# A nanobody against a ubiquitin-like domain

The surface this binder covers is made of strands, a neighboring helix and nearby loops, with nonpolar side chains lying among charged ones. It belongs to a ubiquitin-like domain-containing protein from unclassified Candidatus Epulonipiscium.

Target sequence: MKPCEEIIVTIKIVDKGRDIDMELPTFMPWQELNFKILECLQDSMPEEYGSYCKLNAMYKGISLNDDATLASMGIWDGSIIWGTLEHKEEE

Starting nanobody: QVQLQESGGGLVQAGGSLRLSCAASGRTFFLAAMGWFRQAPGKEREFVTAISWKDGSTNYADSVKGRFTISRDNAKNTAYLQMNSLKPEDTAVYYCAGSYSRRLGPEEQYYYWGQGTQVTVSS

The two are predicted to dock like this:
Amino acid sequence: MKPCEEIIVTIKIVDKGRDIDMELPTFMPWQELNFKILECLQDSMPEEYGSYCKLNAMYKGISLNDDATLASMGIWDGSIIWGTLEHKEEE
Amino acid sequence: QVQLQESGGGLVQAGGSLRLSCAASGRTFFLAAMGWFRQAPGKEREFVTAISWKDGSTNYADSVKGRFTISRDNAKNTAYLQMNSLKPEDTAVYYCAGSYSRRLGPEEQYYYWGQGTQVTVSS
């Protein structure tokens, strides 16, 4: 069975109380994918997301590490992913 | 950043036709659908139509079915709205909008918005 190249997920960003439906590539590693998602949010909502540098995600209680993909995590179309944001100023 | 630019609005007599365009530029990696909303004076903004960038599926408000046709050109990142058999109640500012999801969902799932283009249909 071939996994789909892209799926629609709902990203629930804990800090923002906002649900964002996004069609995401299933084979892109989280290391790359999280930055692309964050860039997109910063482009559309710069006041809300401009100060962040990383999006962390959890699916069914399991964190997506840098090498995880949506496919490798068994994430399907219509799944919910929980997101948290990191500020650049944490150092 | 994604920028949406509408064109093609104007004044037309009832029964006439107009064609609107909406070109997307910039960082469009996740742009998955584009649609049109409209707002008449004194009314809330309402959904008109949308098209998926992935499979070309469309959704139309009942009030425009059979008269309006949405299409796309993925190579140009442009959506087109052909408006035929225009009626005075079609008079509104028409806004192009973009979404991250092909589901053609509700207004709050559209994050990119154009400035709007006026369409006026005289009786």

Every structure here is a model, and calculation, not experiment, decides whether a mutation strengthens, weakens or maintains binding. Numbering runs sequentially along each chain, without an antibody scheme. Each round alters the working design, the best one so far, which begins as the starting nanobody. That sequence has no reliably modelled position on the target.

## The binder's CDR loops

Round 1. What happens when R27->G removes a side chain from the binder's CDR1?

Prediction: The calculation has no real preference. Glycine gives up a positive charge and loosens the backbone, but neither version docks convincingly, so there are no contacts to compare. R27 stays.

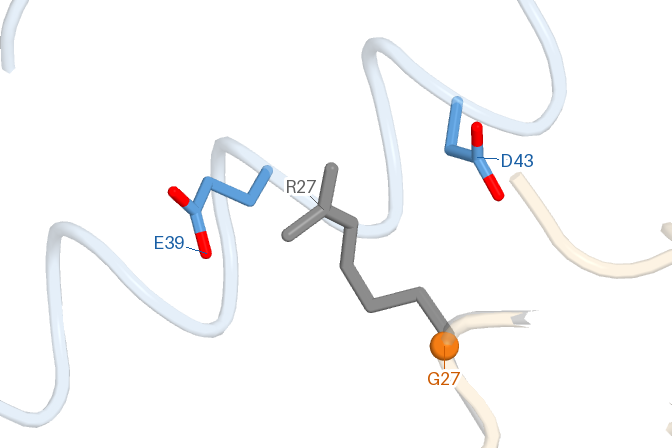
R27->G near target E39 and D43, with the old side chain gray, the new one orange and target residues blue. Here and below, any dashes link polar atoms that lie close in one sampled model; the text follows the consensus of the predictions, so the two can differ.

Round 2. How does R103->V fare in CDR3?

Prediction: It comes out about even. A long, charged side chain becomes short and nonpolar, yet the binder's placement remains uncertain. The mutation is not kept.

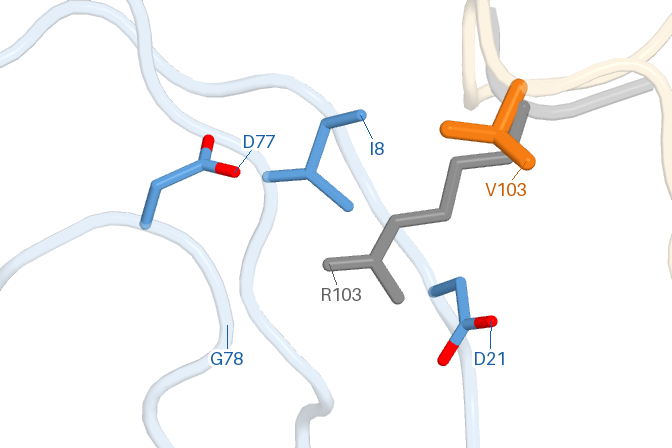
R103->V with target I8, D21, D77 and G78.

Round 3. What about F30->Y in CDR1 together with S101->T in CDR3?

Prediction: The pair is disfavored by the calculation. One adds a hydroxyl and the other a methyl group. Without a dependable model of either complex, we cannot say which addition is costly, and both are dropped.

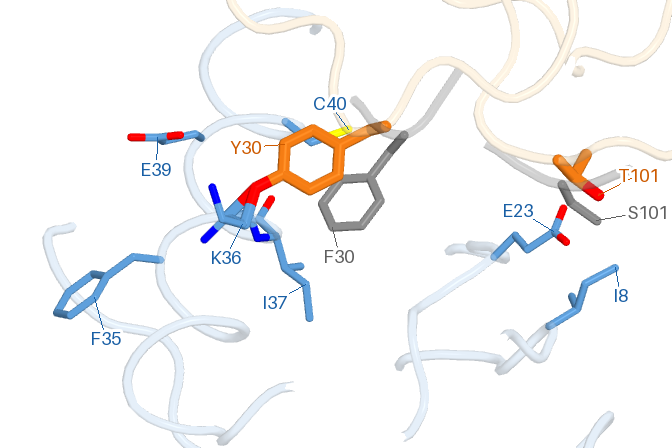
F30->Y and S101->T with target I8, E23, K36, I37 and C40.

Round 4. Suppose we combine F29->R in CDR1 with K54->S in CDR2?

Prediction: The calculation disfavors this combination. CDR1 trades a ring for a positive charge while CDR2 loses one. The docking is again too uncertain to offer a reason, and the starting sequence stands.

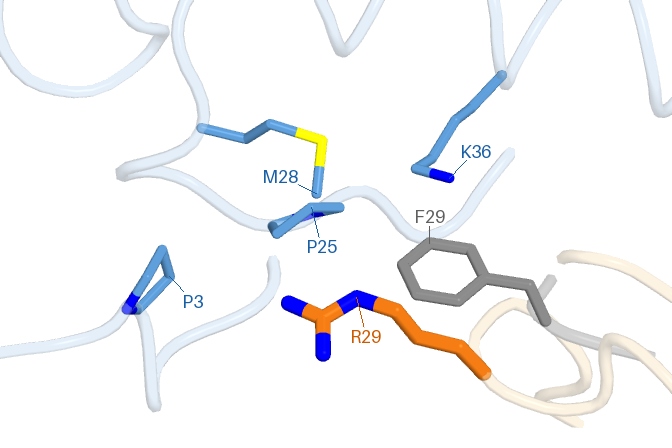
F29->R with target P3, P25, M28 and K36.

## CDR3 and the target's strand

Round 5. What does Y100->M do in CDR3?

Prediction: Methionine is disfavored. It replaces a rigid ring with a flexible nonpolar chain, and the binder still finds no settled position. We keep tyrosine.

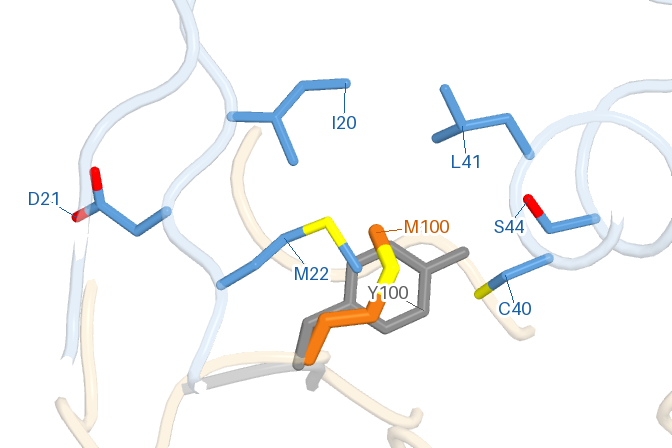
Y100->M with target I20, M22, C40 and L41.

Round 6. And Y100->F at the same position?

Prediction: Phenylalanine is favored by the calculation, and a credible complex now appears. F100 rests against target I20, M22 and C40, while its backbone hydrogen-bonds to the backbone of target E23.

Compare the three residues. Tyrosine's hydroxyl would be costly to bury among nonpolar groups, but methionine has no hydroxyl and does worse. The likely requirement is therefore both a ring's shape and a nonpolar tip. Y100->F enters the working design.

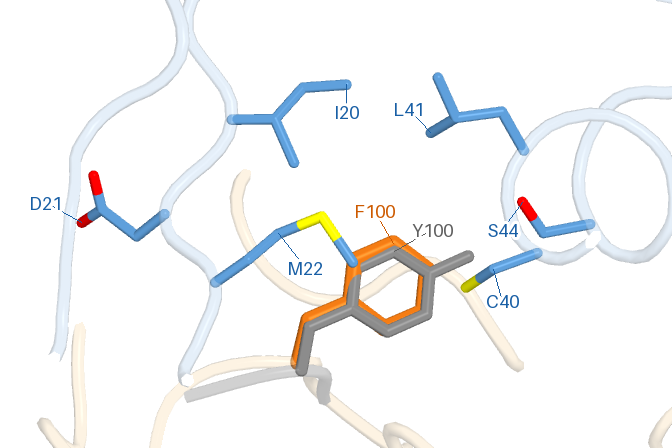
Y100->F with target I20, M22, C40 and L41.

## The helix and the strand's flanks

Round 7. What follows from R27->K in CDR1?

Prediction: The calculation rates the two alike. R27 lies against target E39 and forms salt bridges with both E39 and D43. Lysine keeps the E39 interactions and loses the bridge to D43, which instead gains backbone hydrogen bonds involving binder Q1 and V2. These changes may offset each other. R27 remains.

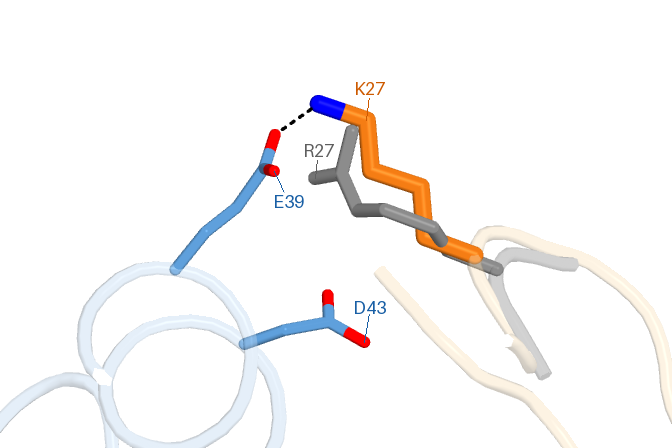
R27->K with target E39 and D43.

Round 8. How do F30->V and R103->V behave together?

Prediction: They are disfavored by the calculation. Beforehand, F30 reaches across target M22, L24, L33, K36, I37 and C40, and R103 leans on target I8. Afterwards, the binder cannot be placed reliably.

Valine is probably too small to replace that ring, and R103->V alone made little difference. That earlier test used a poorly docked design, however, so the blame remains uncertain. Neither mutation is kept.

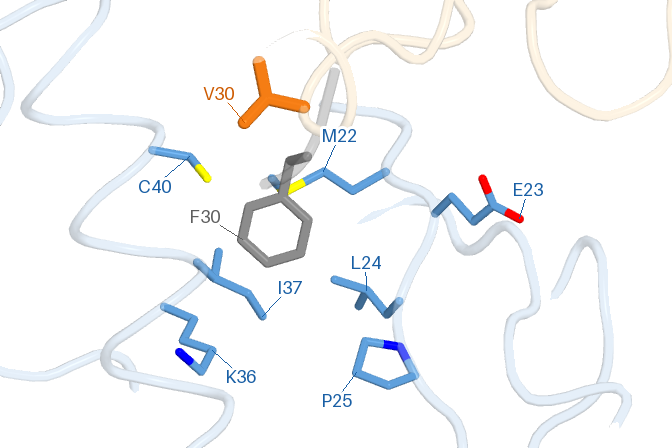
F30->V with target M22, L24, K36, I37 and C40.

Round 9. What is the effect of Y111->F in CDR3?

Prediction: The calculation favors it. Y111 touches target I20 and M45; phenylalanine holds both and also meets target R18. Binder E108 and Y110 gain backbone hydrogen bonds to R18 as well. Removing the hydroxyl plausibly lets the ring settle against these nonpolar surfaces, including arginine's carbon chain, and draws the loop into place. F111 is carried forward.

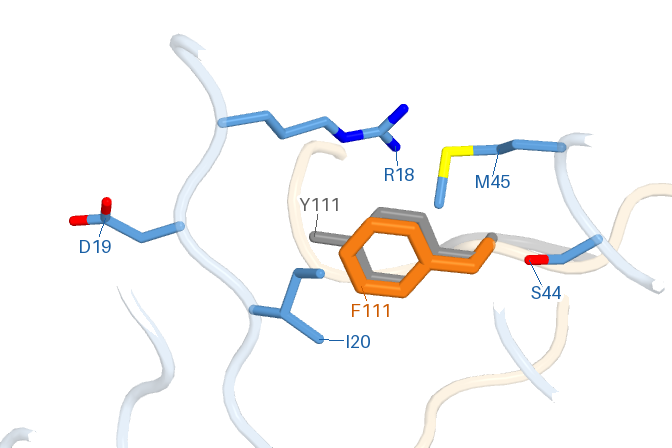
Y111->F with target R18, I20 and M45.

Round 10. What if S101->D is made in CDR3?

Prediction: Aspartate is strongly disfavored by the calculation. Serine sits against target D21, whereas the variant has no trustworthy docked position. A negative charge beside D21, with target E23 nearby, would be expected to repel, and the larger side chain may also crowd the strand. Serine stays.

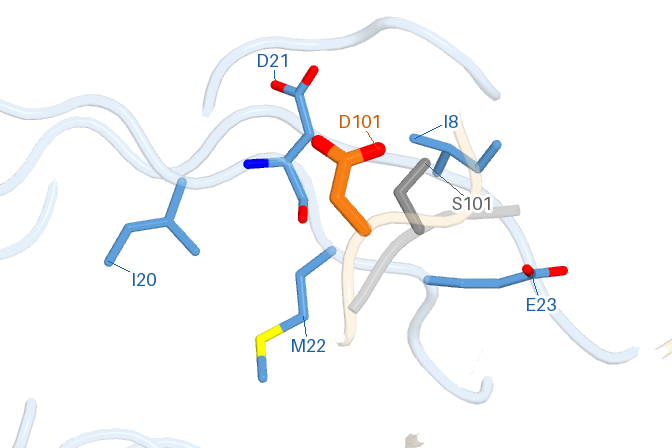
S101->D overlaid on the earlier design's pose, with target I8, D21 and E23.

Round 11. Where does A32->S in CDR1, combined with F111->Y, leave us?

Prediction: This variant is disfavored. Alanine and serine alike only graze target E23. Y111 retains target I20 and M45 but loses R18, and the backbone hydrogen bonds from binder E108 and Y110 to R18 disappear. This mirrors round 9, making the restored hydroxyl the likelier cause, although A32->S is never tested alone. The working design is unchanged.

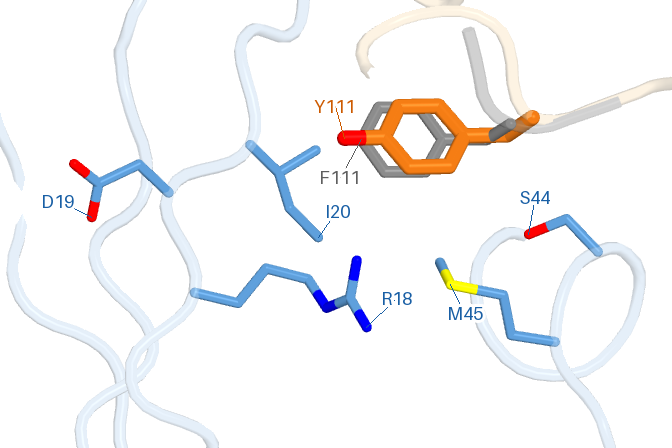
F111->Y with target R18, I20 and M45.

Round 12. How does CDR3 respond to R103->K with Y110->M?

Prediction: The calculation strongly disfavors the pair. R103 contacts target I8 and Y110 makes a backbone hydrogen bond to target R18, but the variant has no well-defined complex. Lysine preserves the charge and methionine can still form backbone bonds, so these contacts do not explain such a large drop. Perhaps the loop's shape suffers. Both are discarded.

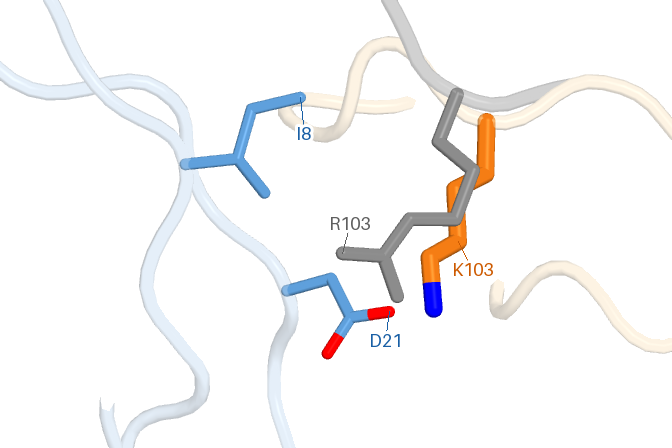
R103->K overlaid on the earlier design's pose, with target I8 and D21.

## CDR1 against the helix

Round 13. With F111 now present, what does R27->K do?

Prediction: The result is essentially a tie. Here arginine rests on target E39 and pairs with target D43. Lysine gives up those contacts for a salt bridge to E39, while binder V2 gains a backbone hydrogen bond to D43. Either positive residue seems able to find an acidic partner, and R27 is retained.

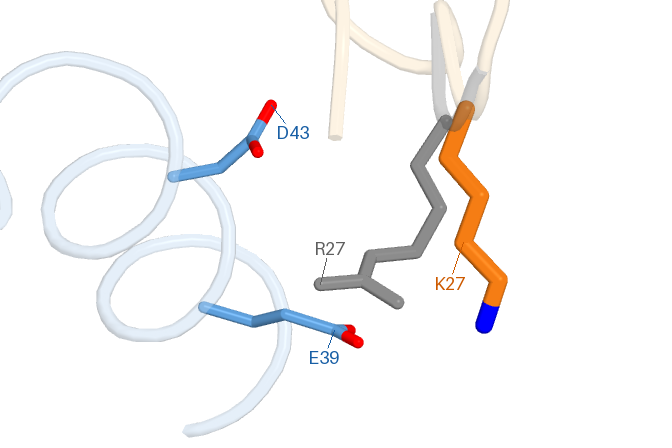
R27->K beside target E39 and D43.

Round 14. What comes of F30->L?

Prediction: Leucine is disfavored by the calculation. It keeps target L24, I37 and C40 but no longer reaches M22, L33 or K36. Binder F29 picks up target M28 and binder F100 picks up target L41, while the backbone bonds from E108 and Y110 to target R18 are lost.

This single mutation isolates position 30. A smaller side chain apparently underfills the site and lets the binder shift, with consequences as far away as CDR3. F30 stays.

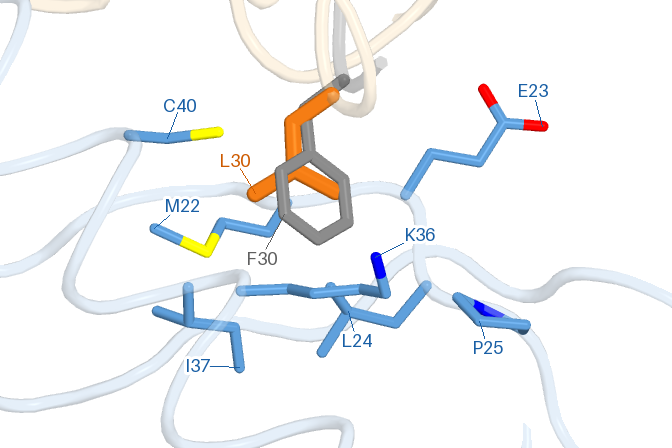
F30->L with target M22, L24, K36, I37 and C40.

Round 15. What about F30->I alongside Y110->D?

Prediction: The pair is heavily disfavored. Neither F30's broad packing nor Y110's backbone bond to target R18 can be followed into the variant, whose placement is unreliable. Isoleucine may underfill the site as leucine seems to, but position 110 also changes in both size and charge. The effects cannot be separated, and neither mutation is adopted.

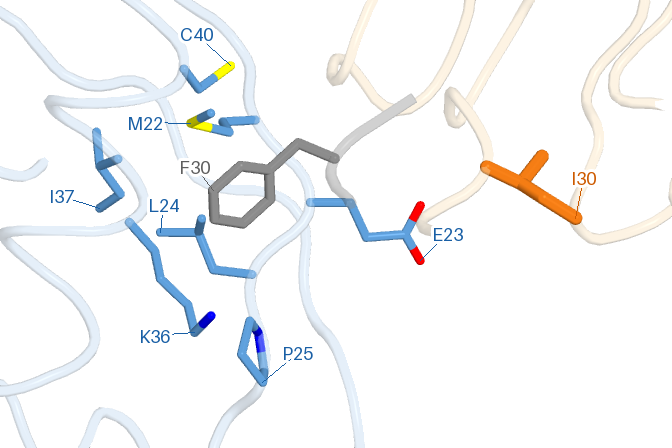
F30->I overlaid on the earlier design's pose, with target M22, L24, I37 and C40.

## The rim of the interface

Round 16. What happens with S99->A and Y112->D at the two ends of CDR3?

Prediction: Together they are favored by the calculation. Position 99 makes no lasting target contact as either residue. Y112 lies against target S44, whereas D112 hydrogen-bonds to it. A small polar partner may suit that serine better than a bulky ring, though alanine could also help by shaping the loop. Both join the working design, with neither credited alone.

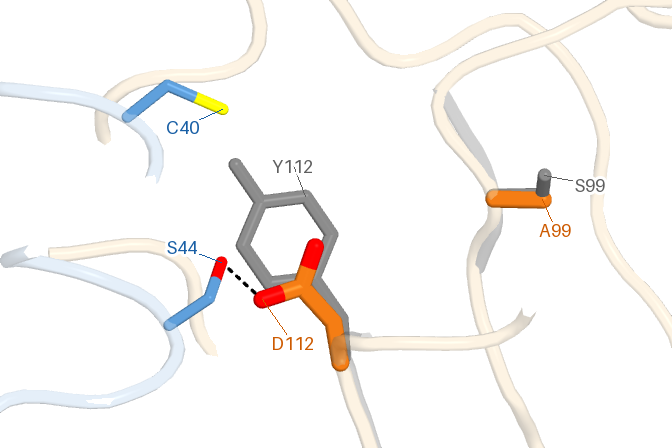
Y112->D and S99->A with target C40 and S44.

Round 17. How do W53->L in CDR2 and R103->L in CDR3 fare?

Prediction: The calculation favors this pair. Neither tryptophan nor leucine at 53 engages the target consistently. R103 touches target I8 and, in this model, forms a salt bridge with target D21; leucine keeps only the I8 contact.

Nonpolar packing may matter more here than the exposed charge pair. Still, valine brought no gain in round 2, and W53->L could act indirectly, so the contacts leave the cause open. Both mutations are kept.

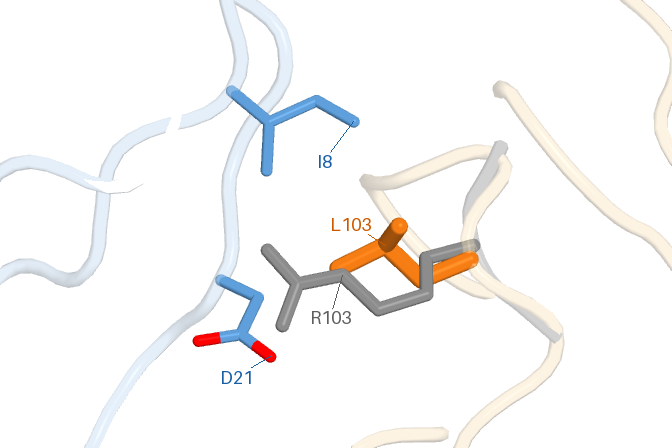
R103->L with target I8 and D21.

## The whole interface

The best design carries W53->L, S99->A, Y100->F, R103->L, Y111->F and Y112->D. It is strongly favored by the calculation over the start, and its predicted interface is moderately confident.

Final nanobody: QVQLQESGGGLVQAGGSLRLSCAASGRTFFLAAMGWFRQAPGKEREFVTAISLKDGSTNYADSVKGRFTISRDNAKNTAYLQMNSLKPEDTAVYYCAGAFSRLLGPEEQYFDWGQGTQVTVSS

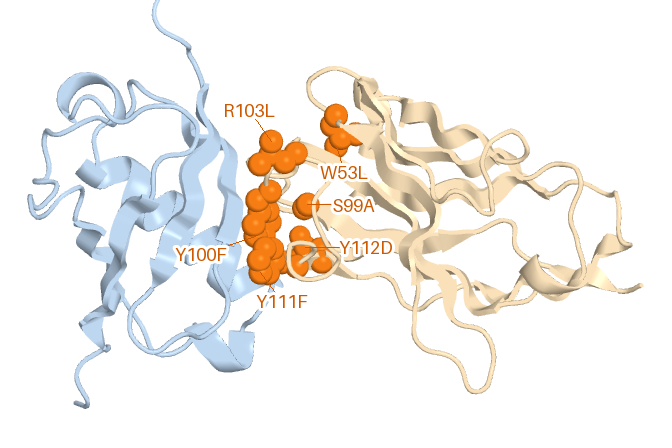
The final complex, with the target pale blue, the binder pale orange and side chains that differ from the start as orange spheres.

What, then, does this target want? The predictions favor phenylalanine at three binder positions: F30 between the target's strand and helix, F100 against target I20, M22 and C40, and F111 against target R18, I20 and M45. CDR3 supports these rings with backbone hydrogen bonds to target E23 and R18, and binder Q109 bonds to the backbone of target D19 and D21.

Around them, positive side chains meet target acids: R27 with E39 and D43, K54 with E6, and R102 with E23. Lysine serves about equally at 27, and the other two pairings are not tested in isolation. A small, uncharged serine suits 101. Leucine at 103 beside target I8 and aspartate at 112 beside target S44 are favored, though each only as part of a pair.

The predictions argue against shrinking F30, using methionine at 100, restoring the hydroxyl at 100 or 111, and placing a negative charge at 101. Y110 also deserves caution, since both variants that replace it fare very poorly, albeit with a second mutation present.